The target here is tetratricopeptide repeat domain 9B (TTC9B) from Osteoglossocephalai, or possibly one domain of it. Tetratricopeptide repeats are helical modules that often serve as docking surfaces for other proteins.

Target sequence: APESPFFPRLVVSPVPPPALPPSPLPAAGGDGGGGYRAGSAEMEMDSKIQKAIEFKAEGHRCYKEKKFREAIGKYHRALLQLKGVHVVDGTTGSEVNLLSQAAAKLTEEQRRAVESTEIECYDSLTACLLQSELVNYERVKEYCLKVLSHQRDHFKAMYRAGIAFYHLGDYECALRYLRDAKNREPTDTNVLRYIQLTEMKMSKSGQRERDSGKETQG

The starting binder is a 69-residue minibinder, and each mutant below is built on the best design so far, called the parent.

Starting binder: MPTEQEREFAALLRQMSTADLEEWDSELSGPGGGNPRDPDRYLDEDERVFLRQIRSVLRAKRRAAAAAQ

Computed backbone of the complex, before any changes:
């Protein structure tokens, strides 16, 4: 059995910020609602989405410089900007009367930009938290579940949720998420390793039950 | 003097639950993340302003909760 830590370099170096174009089309796609826009309300939504994308981009730059707390703050502000868009759209369940706007429909391009930006921010927040010397796996879990609520087959979120549940001691949930991740990437060595680790922990749990109960013929 | 964005953020922060705000406070200010060898680079000014906004909203929510008893 390898005595080296279970790929700590792979865990410590989670997915870096996306190498995608600096601005996935959302701002450029903001003109998609031009024909039947509600004028200033739609322009206000476009502005909020663009600001969120800018905060996210600032977060990515901070992350690359290893300024993880600054990156977290930028991603938080990106999400806060998007909360303002949801309030204006009227699709959130939140009680928000401060913007006092009628429920305005987002264009399909705006909706995709909002969802894409949210997913990327939660994913990036997870990556930031995993860089900590003392990882808060409860928060990692919560952010991963937010990503999965938007995109249930998101590989990194499934994998990282499994890791979080493993470190929180919920091995049944850990296996469930890790097996879902394996279904997406059957040869990913990190996923396979964590499945093995989780099964070992569950076997030790079963062994303790046998040791404390009636001993069987061996 | 607060900027328009700062006023907008304060309004949006008030819509967040106390629990969510406490999580964001912890992520920005607590142990983990950042460079422990360089405490002077813990947070830049923009992030300190944002953290102060979160804490200001938290204080107001806690005062309102205490007054409701």
């Amino acid at each position: 059995a390898p005595e080296s830590p279970f790929f700590p370099r792979l865990v410590v170096s989670p997915v870096p910020p996306p190498a995608l174009p600096p601005s996935p089309l959302p701002a450029a796609g903001g003109d998609g609602g031009g024909g039947y826009r509600a004028g200033s309300a739609e322009m206000e939504m476009d502005s909020k989405i663009q600001k969120a994308i800018e905060f996210k981009a600032e977060g990515h730059r901070c992350y690359k410089e290893k300024k993880f707390r600054e990156a977290i703050g930028k991603y938080h502000r990106a999400l806060l900007q998007l909360k303002g868009v949801h309030v204006v759209d009227g699709t959130t369940g939140s009680e928000v009367n401060l913007l006092s706007q009628a429920a305005a429909k987002l264009t399909e391009e705006q909706r995709r930009a909002v969802e894409s930006t949210e997913i990327e921010c939660y994913d990036s927040l997870t990556a930031c938290l995993l860089q900590s010397e003392l990882v808060n796996y409860e928060r990692v879990k919560e952010y991963c579940l937010k990503v999965l609520s938007h995109q249930r087959d998101h590989f990194k979120a499934m994998y990282r949720a499994g890791i979080a549940f493993y470190h929180l001691g919920d091995y049944e949930c850990a296996l469930r998420y890790l097996r879902d991740a394996k279904n997406r990437e059957p040869t990913d060595t990190n996923v396979l390793r964590y499945i093995q680790l989780t099964e070992m922990k569950m076997s030790k749990s079963g062994q303790r039950e046998r040791d404390s109960g009636k001993e069987t013929q061996g | 003097m607060p900027t328009e964005q700062e006023r907008e953020f304060a309004a949006l922060l008030r819509q967040m639950s106390t629990a969510d705000l406490e999580e964001w406070d912890s992520e920005l200010s607590g142990p983990g993340g950042g460079n422990p060898r360089d405490p002077d680079r813990y947070l830049d000014e923009d992030e300190r302003v944002f953290l102060r906004q979160i804490r200001s909203v938290l204080r107001a929510k806690r005062r309102a909760a205490a007054a409701a008893q």

Everything here, from the poses and contacts to the changes in binding, comes out of a computational model; none of it has been observed in an experiment.

In the starting pose, three binder helices and the loops between them sit against a mostly helical face of the target. Helix 1 puts Phe9, Leu12 and Leu13 around the target's Leu80, while Glu8 forms a salt bridge with the target's Lys48. Helix 2 brings Trp24 to His76 and Leu80, Leu28 to Ile72, and Glu23 and Glu27 to the far end of the site, near Arg139 and Tyr143. The long loop runs past the target's Arg69. Helix 3 sets Phe50 against His76, Arg77 and Leu80, with Asp46 and Glu47 facing Lys74 and Arg77. So the target offers a greasy strip edged with positive charge.

The first mutant is E8D+L28H. It seems that this pair, placed in the parent, is strongly unfavorable to predicted binding, and the parent stays. In the parent, Glu8 pairs with the target's Lys48 from helix 1, and Leu28 in helix 2 rests on the target's Ile72. The model can't place the mutant with confidence, so there are no new contacts to compare. Histidine is more polar than leucine and probably suits Ile72 less well, but the two swaps come together and the blame can't be divided.

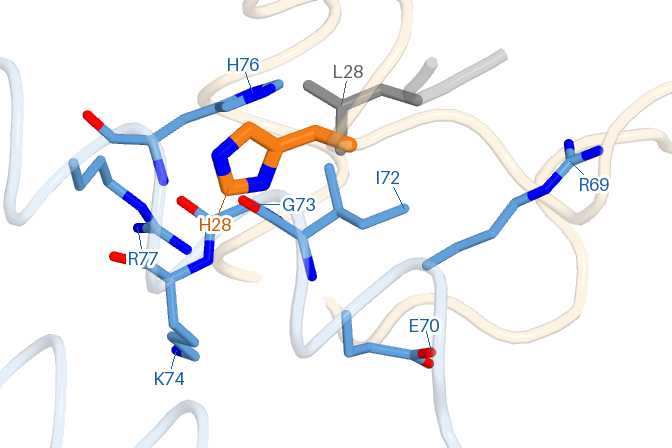
Close-up of L28H on the earlier design's pose, with the old side chain in gray, the new one in orange and the target's Arg69, Glu70, Ile72, Gly73, Lys74, His76 and Arg77 in blue. Throughout, dashed lines are the polar contacts of just the one model drawn; the text follows the consensus of the predictions, so the two can differ.

Next is G30E, in the loop after helix 2. When you put G30E into the binder, predicted affinity for the target falls, and the parent is kept. Gly30 gives a backbone hydrogen bond to the target's Arg69. Glu30 keeps no lasting contact with the target, even though its charge is opposite to that of Arg69. The lost hydrogen bond is the likely cost.

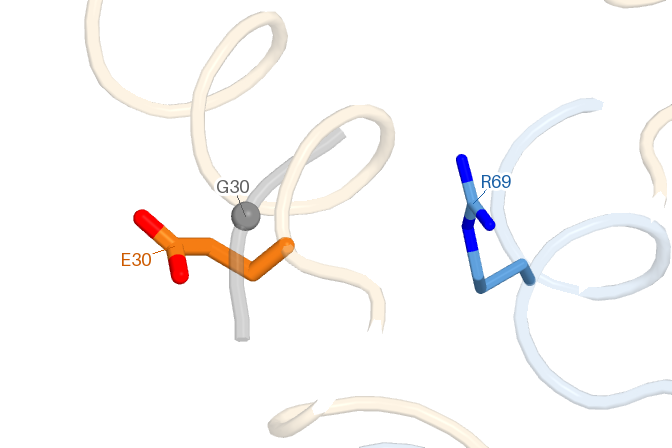
Close-up of G30E, old side chain gray and new one orange, beside the target's Arg69 in blue.

E47R reverses a charge on helix 3. According to the structural model, E47R leaves binding to the target about where it was, so the parent is not replaced. Glu47 lies along the target's Glu70, Gly73 and Lys74 and makes salt bridges with Lys74 and Arg77. Arg47 gives these up and lies against the target's Arg69, a like charge, and the binder's Leu43 loses its own contact with Arg69. In partial exchange, the binder's Asp46 gains a salt bridge with Arg77, which may be why the swap costs so little.

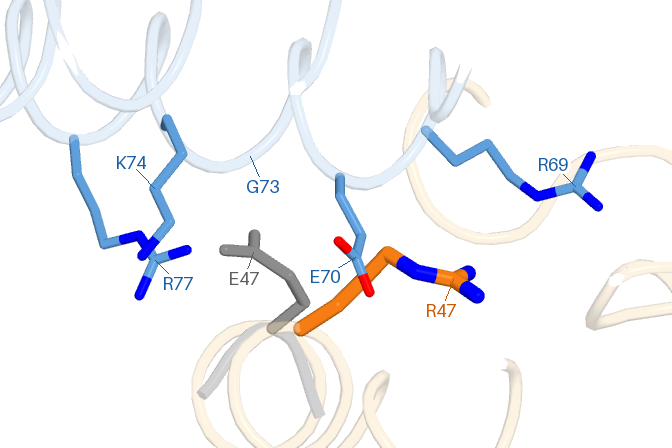
Close-up of E47R, old side chain gray and new one orange, with the target's Arg69, Glu70, Gly73, Lys74 and Arg77 in blue.

A11D+F50I pairs a helix 1 position with a helix 3 position. Against the parent, A11D+F50I likely loses on binding by a wide margin, and it is dropped. Ala11 has no steady contact with the target, while Phe50 covers the target's His76, Arg77 and Leu80. The predicted pose is too uncertain to read contacts from. Isoleucine is greasy but smaller than phenylalanine and has no aromatic ring, so it may fill this spot poorly; the share owed to A11D is unknown.

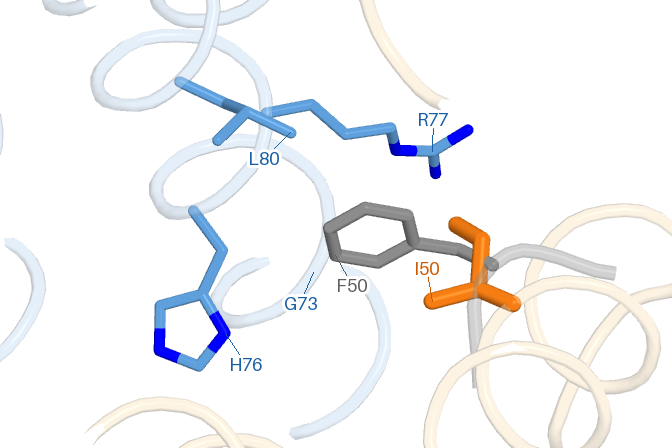
Close-up of F50I on the earlier design's pose, old side chain gray and new one orange, with the target's Gly73, His76, Arg77 and Leu80 in blue.

E47K returns to the helix 3 position with the other common positive side chain. Variant E47K on the binder; predicted affinity is decreased relative to the parent, which stays in place. Lys47 loses both salt bridges of Glu47 and lies on the target's Arg69. The binder's Asp38 gains a salt bridge with Arg69, and Asp46 a backbone hydrogen bond to Arg77, but Met16 loses the target's Lys83 and Leu43 loses Arg69. Reversed charge alone can't explain the drop, since arginine at the same position roughly ties, and the contacts don't settle the difference.

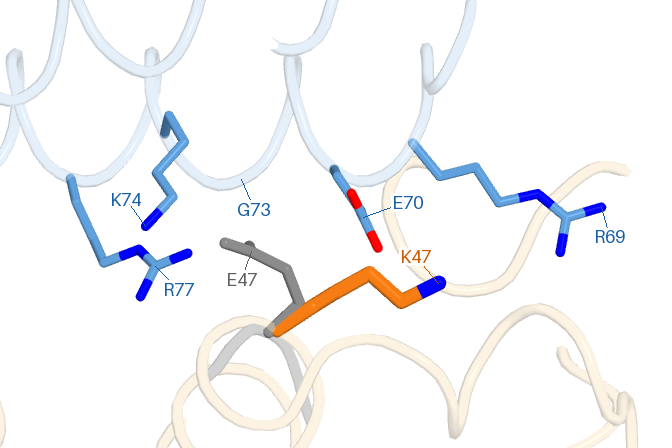
Close-up of E47K, old side chain gray and new one orange, with the target's Arg69, Glu70, Gly73, Lys74 and Arg77 in blue.

W24I+F50D changes two aromatic residues, one in helix 2 and one in helix 3. It seems that the pair, when placed in the parent, is strongly unfavorable to predicted binding, and the parent carries on. Trp24 and Phe50 both sit against the target's His76 and Leu80, and Phe50 also reaches Arg77. With both replaced, the model finds no placement it trusts. Losing two aromatic side chains from one greasy patch is a plausible cause, though this mutant can't say which matters more.

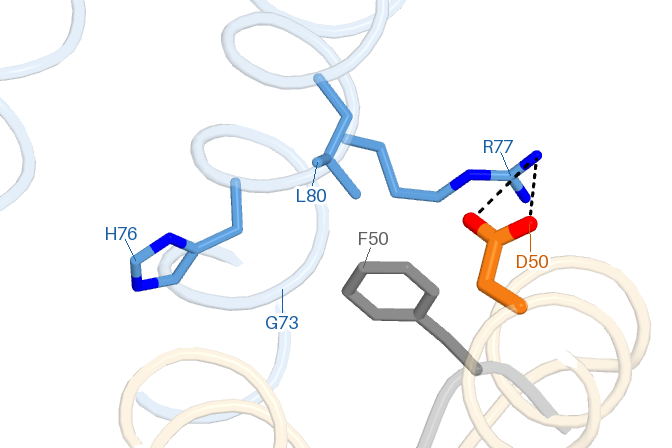
Close-up of F50D, old side chain gray and new one orange, with the target's Gly73, His76, Arg77 and Leu80 in blue.

F50W swaps one aromatic residue for a larger one. When you put F50W into the binder, predicted affinity for the target falls sharply, and the parent is unchanged. Phe50 touches the target's His76, Arg77 and Leu80; for Trp50 the model gives no dependable pose. Tryptophan keeps the aromatic character, so its extra bulk is the likelier problem.

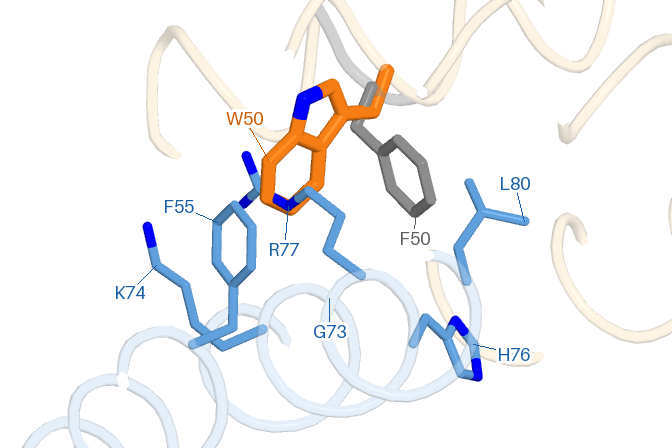
Close-up of F50W on the earlier design's pose, old side chain gray and new one orange, with the target's Phe55, Gly73, Lys74, His76, Arg77 and Leu80 in blue.

E8R reverses the charge near the start of helix 1. According to the structural model, E8R greatly decreases binding to the target, and it goes no further. Glu8 forms a salt bridge with the target's Lys48, whereas Arg8 holds no steady contact. The whole pose shifts as well: the binder's Phe9 loses the target's Phe55 and Arg77, and Leu12 loses Gly84. An arginine facing a lysine would be repelled, which probably contributes to the shift.

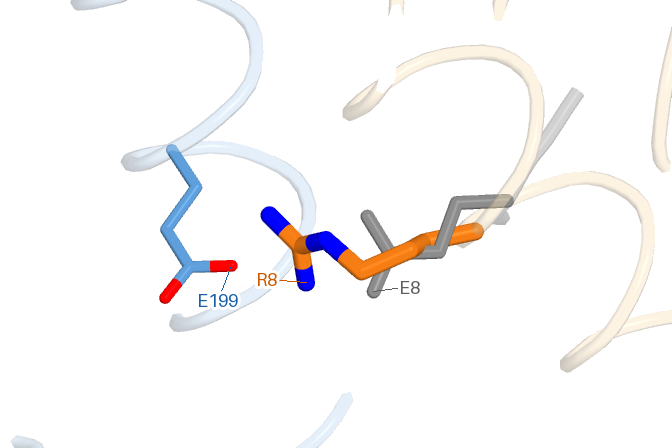
Close-up of E8R, with the old binder laid on the new pose, old side chain gray and new one orange, and the target's Glu199 in blue.

G32F puts a large aromatic side chain into the loop after helix 2. Against the parent, G32F likely wins on binding, and it becomes the new parent. Gly32 makes only marginal contact with the target's Arg69, Ser132 and Leu134. Phe32 lies against Phe68, Arg69, Ile72, Gln131 and Ser132. Elsewhere, the binder's Trp24 gains contact with the target's Leu79, and Pro31 gains a backbone hydrogen bond to Ser132. The likely reason is that an aromatic ring covers greasy surface that glycine, with no side chain, leaves open.

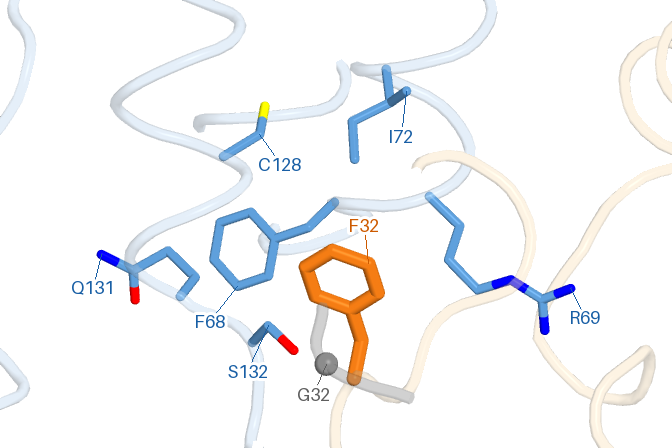
Close-up of G32F, with the old binder laid on the new pose, old side chain gray and new one orange, and the target's Phe68, Arg69, Ile72, Cys128, Gln131 and Ser132 in blue.

L12W+P39A is built on the Phe32 parent. Variant L12W+P39A on the binder; predicted affinity is much decreased relative to the parent, which is retained. Leu12, in helix 1, fits against the target's Leu80 and Gly84, and Pro39, in the long loop, gives a backbone hydrogen bond to Arg69. The mutant's pose is not predicted reliably. Tryptophan may be too bulky beside Leu80 and Gly84, but P39A changes too, so the cause stays open.

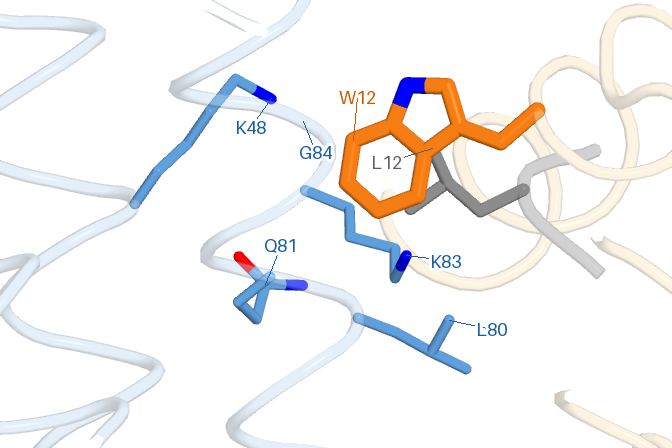
Close-up of L12W, old side chain gray and new one orange, with the target's Lys48, Leu80, Gln81, Lys83 and Gly84 in blue.

F50D now appears by itself. It seems that F50D, when placed in the parent, is strongly unfavorable to predicted binding, and the parent holds its place. Phe50 still covers the target's His76, Arg77 and Leu80, and with Asp50 the model loses confidence in the pose. Aspartate could in principle attract Arg77, but it is small and charged, a poor substitute for phenylalanine against Leu80. In this parent, the one swap is enough to do the damage.

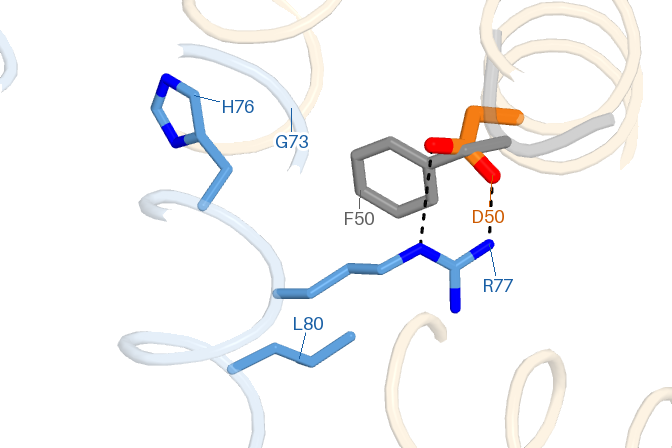
Close-up of F50D on its own, old side chain gray and new one orange, with the target's Gly73, His76, Arg77 and Leu80 in blue.

L43S+F50L joins a loop swap to another change at Phe50. When you put L43S+F50L into the binder, predicted affinity for the target falls a long way, and the parent remains. Leu43 rests on the target's Arg69, and Phe50 on His76, Arg77 and Leu80. Again the model commits to no pose. Leucine keeps the greasy character of phenylalanine but not its ring or full size, which may matter here; L43S could also share the blame.

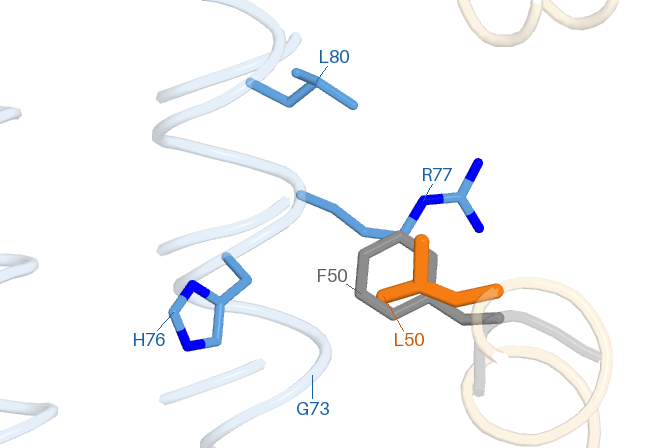
Close-up of F50L, old side chain gray and new one orange, with the target's Gly73, His76, Arg77 and Leu80 in blue.

F32T+D44H touches two loop positions. According to the structural model, F32T+D44H greatly decreases binding to the target, so neither swap is taken up. Phe32 covers the target's Phe68, Arg69, Ile72, Gln131 and Ser132, while Thr32 holds on to none of them. Asp44 has a backbone hydrogen bond to Glu70 despite the like charge there; His44 still touches Glu70 but without that bond. The pose shifts, and the binder's Pro31 loses its hydrogen bond to Ser132. Threonine is probably too small to replace the ring, though D44H isn't tested apart from it.

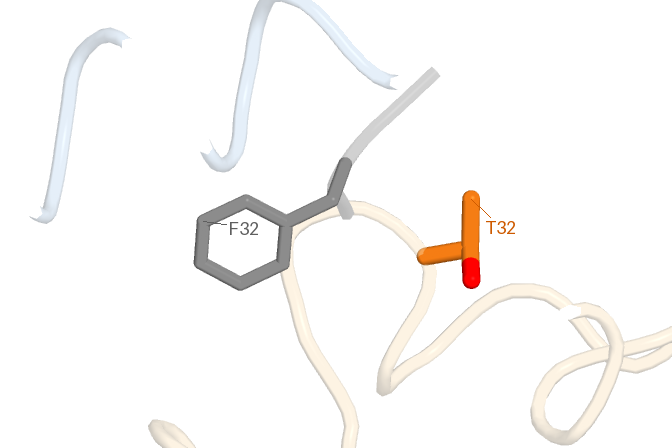
Close-up of F32T, with the old binder laid on the new pose, old side chain gray and new one orange, and no target residue close enough to be drawn.

P31N changes the residue just before Phe32. Against the parent, P31N likely wins on binding, and it becomes the new parent. Pro31 has a backbone hydrogen bond to the target's Ser132 and a backbone-to-backbone one with Glu133. Asn31 keeps both and adds side-chain contact with Glu133. A polar side chain is a sensible neighbor for glutamate, which may account for the gain.

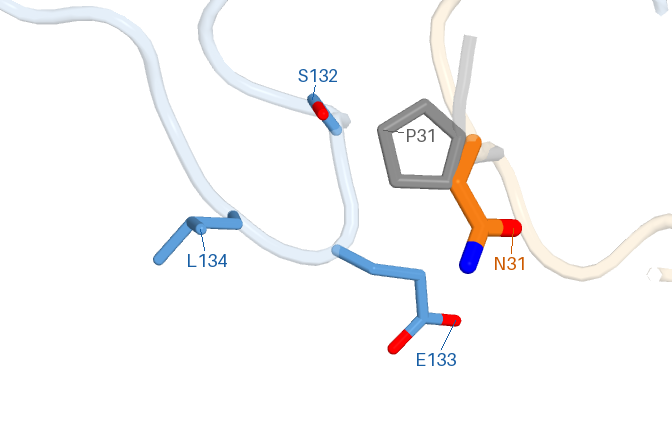
Close-up of P31N, old side chain gray and new one orange, with the target's Ser132, Glu133 and Leu134 in blue.

E47V removes the charge on helix 3 instead of reversing it. Variant E47V on the binder; predicted affinity is about matched to the parent, and the parent stays as it is. Val47 gives up the salt bridges to the target's Lys74 and Arg77 but still rests on Glu70. The binder's Asp46 picks up a salt bridge with Arg77, which may offset part of the loss, as it may with E47R.

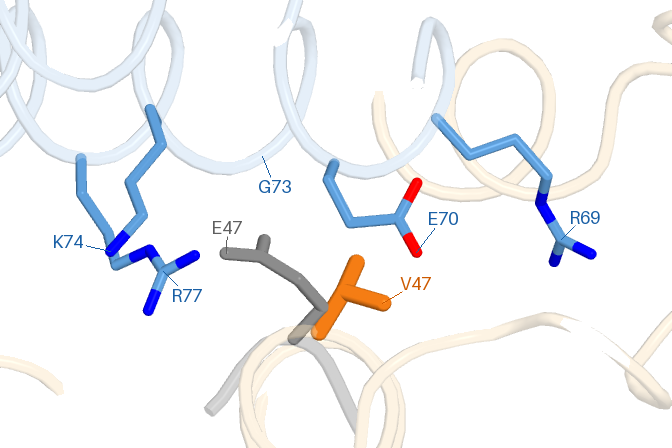
Close-up of E47V, old side chain gray and new one orange, with the target's Arg69, Glu70, Gly73, Lys74 and Arg77 in blue.

F9E+E47V adds a helix 1 swap to that same valine. It seems that F9E+E47V, when placed in the parent, is favorable to predicted binding, and it becomes the new parent. Phe9 lies on the target's Phe55, Arg77, Leu80 and Gln81. Glu9 gives up Phe55 and Gln81, keeps Arg77 and Leu80, and adds a salt bridge with Arg77. The binder's Glu8 also gains Lys51, Met16 gains Leu80 and Leu28 gains Gly73, while Leu12 loses Lys83. Since E47V alone roughly ties on the same parent, the gain seems to need F9E, by itself or together with Val47. The opposite charge facing Arg77 is a likely contributor.

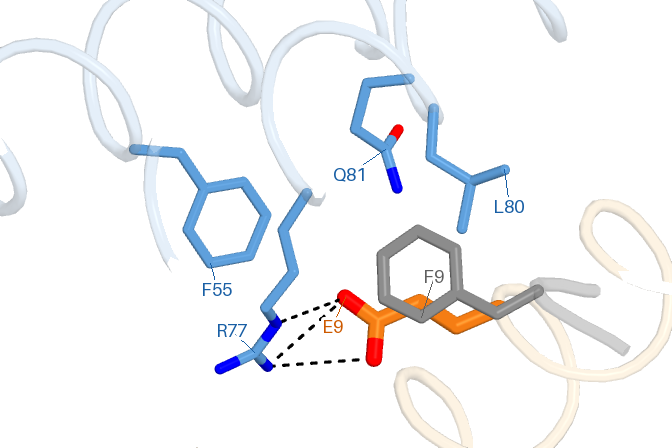
Close-up of F9E, old side chain gray and new one orange, with the target's Phe55, Arg77, Leu80 and Gln81 in blue.

This last parent is the best design overall. It carries F9E, P31N, G32F and E47V, and is predicted to bind far better than the starting design.

Final binder: MPTEQEREEAALLRQMSTADLEEWDSELSGNFGGNPRDPDRYLDEDVRVFLRQIRSVLRAKRRAAAAAQ

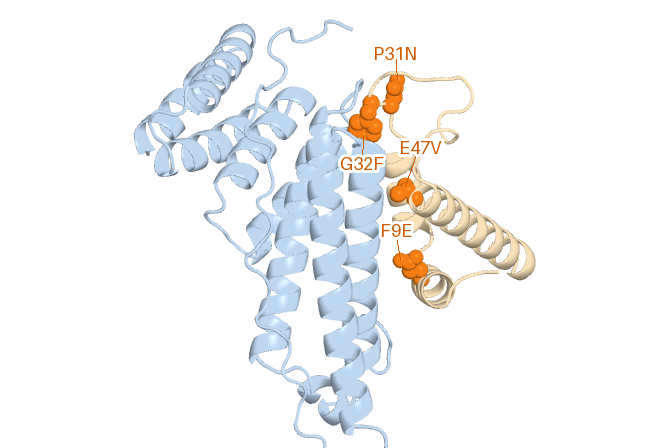
The whole final complex, with the target in pale blue, the binder in pale orange and the side chains that differ from the start as orange spheres.

Taken together, the predictions favor a binder that covers the target's greasy strip and answers the positive charges along its edge. Phe50 is the clearest requirement: against His76, Arg77 and Leu80, tryptophan and aspartate each do great predicted harm alone, and isoleucine and leucine do so in company with other swaps. Keep phenylalanine there. Leu12, Leu13 and Trp24 also serve the Leu80 region, but Leu12 and Trp24 are changed only in pairs and Leu13 never, so their individual weight is less certain.

Position 32 wants a large aromatic side chain over Phe68 and Ile72; glycine leaves that surface open, and threonine fares badly alongside D44H. Next to it, asparagine at position 31 is favored over proline beside Glu133. Gly30 is best left alone, since glutamate there loses the backbone hydrogen bond to Arg69.

On helix 1, position 8 wants a negative charge facing Lys48 and Lys51, and arginine is a swap to avoid. Whether the shorter aspartate would do is unresolved, because it is tried only with L28H. Glutamate at position 9 looks useful facing Arg77, though it is tested only with Val47. Position 47 is more forgiving: arginine and valine roughly tie with glutamate, but lysine is predicted to be worse. Asp46 beside it makes salt bridges with Lys74 and Arg77 in the final pose and is worth keeping, as are Glu23 and Glu27 near Arg139, though none of these three is tested by a swap.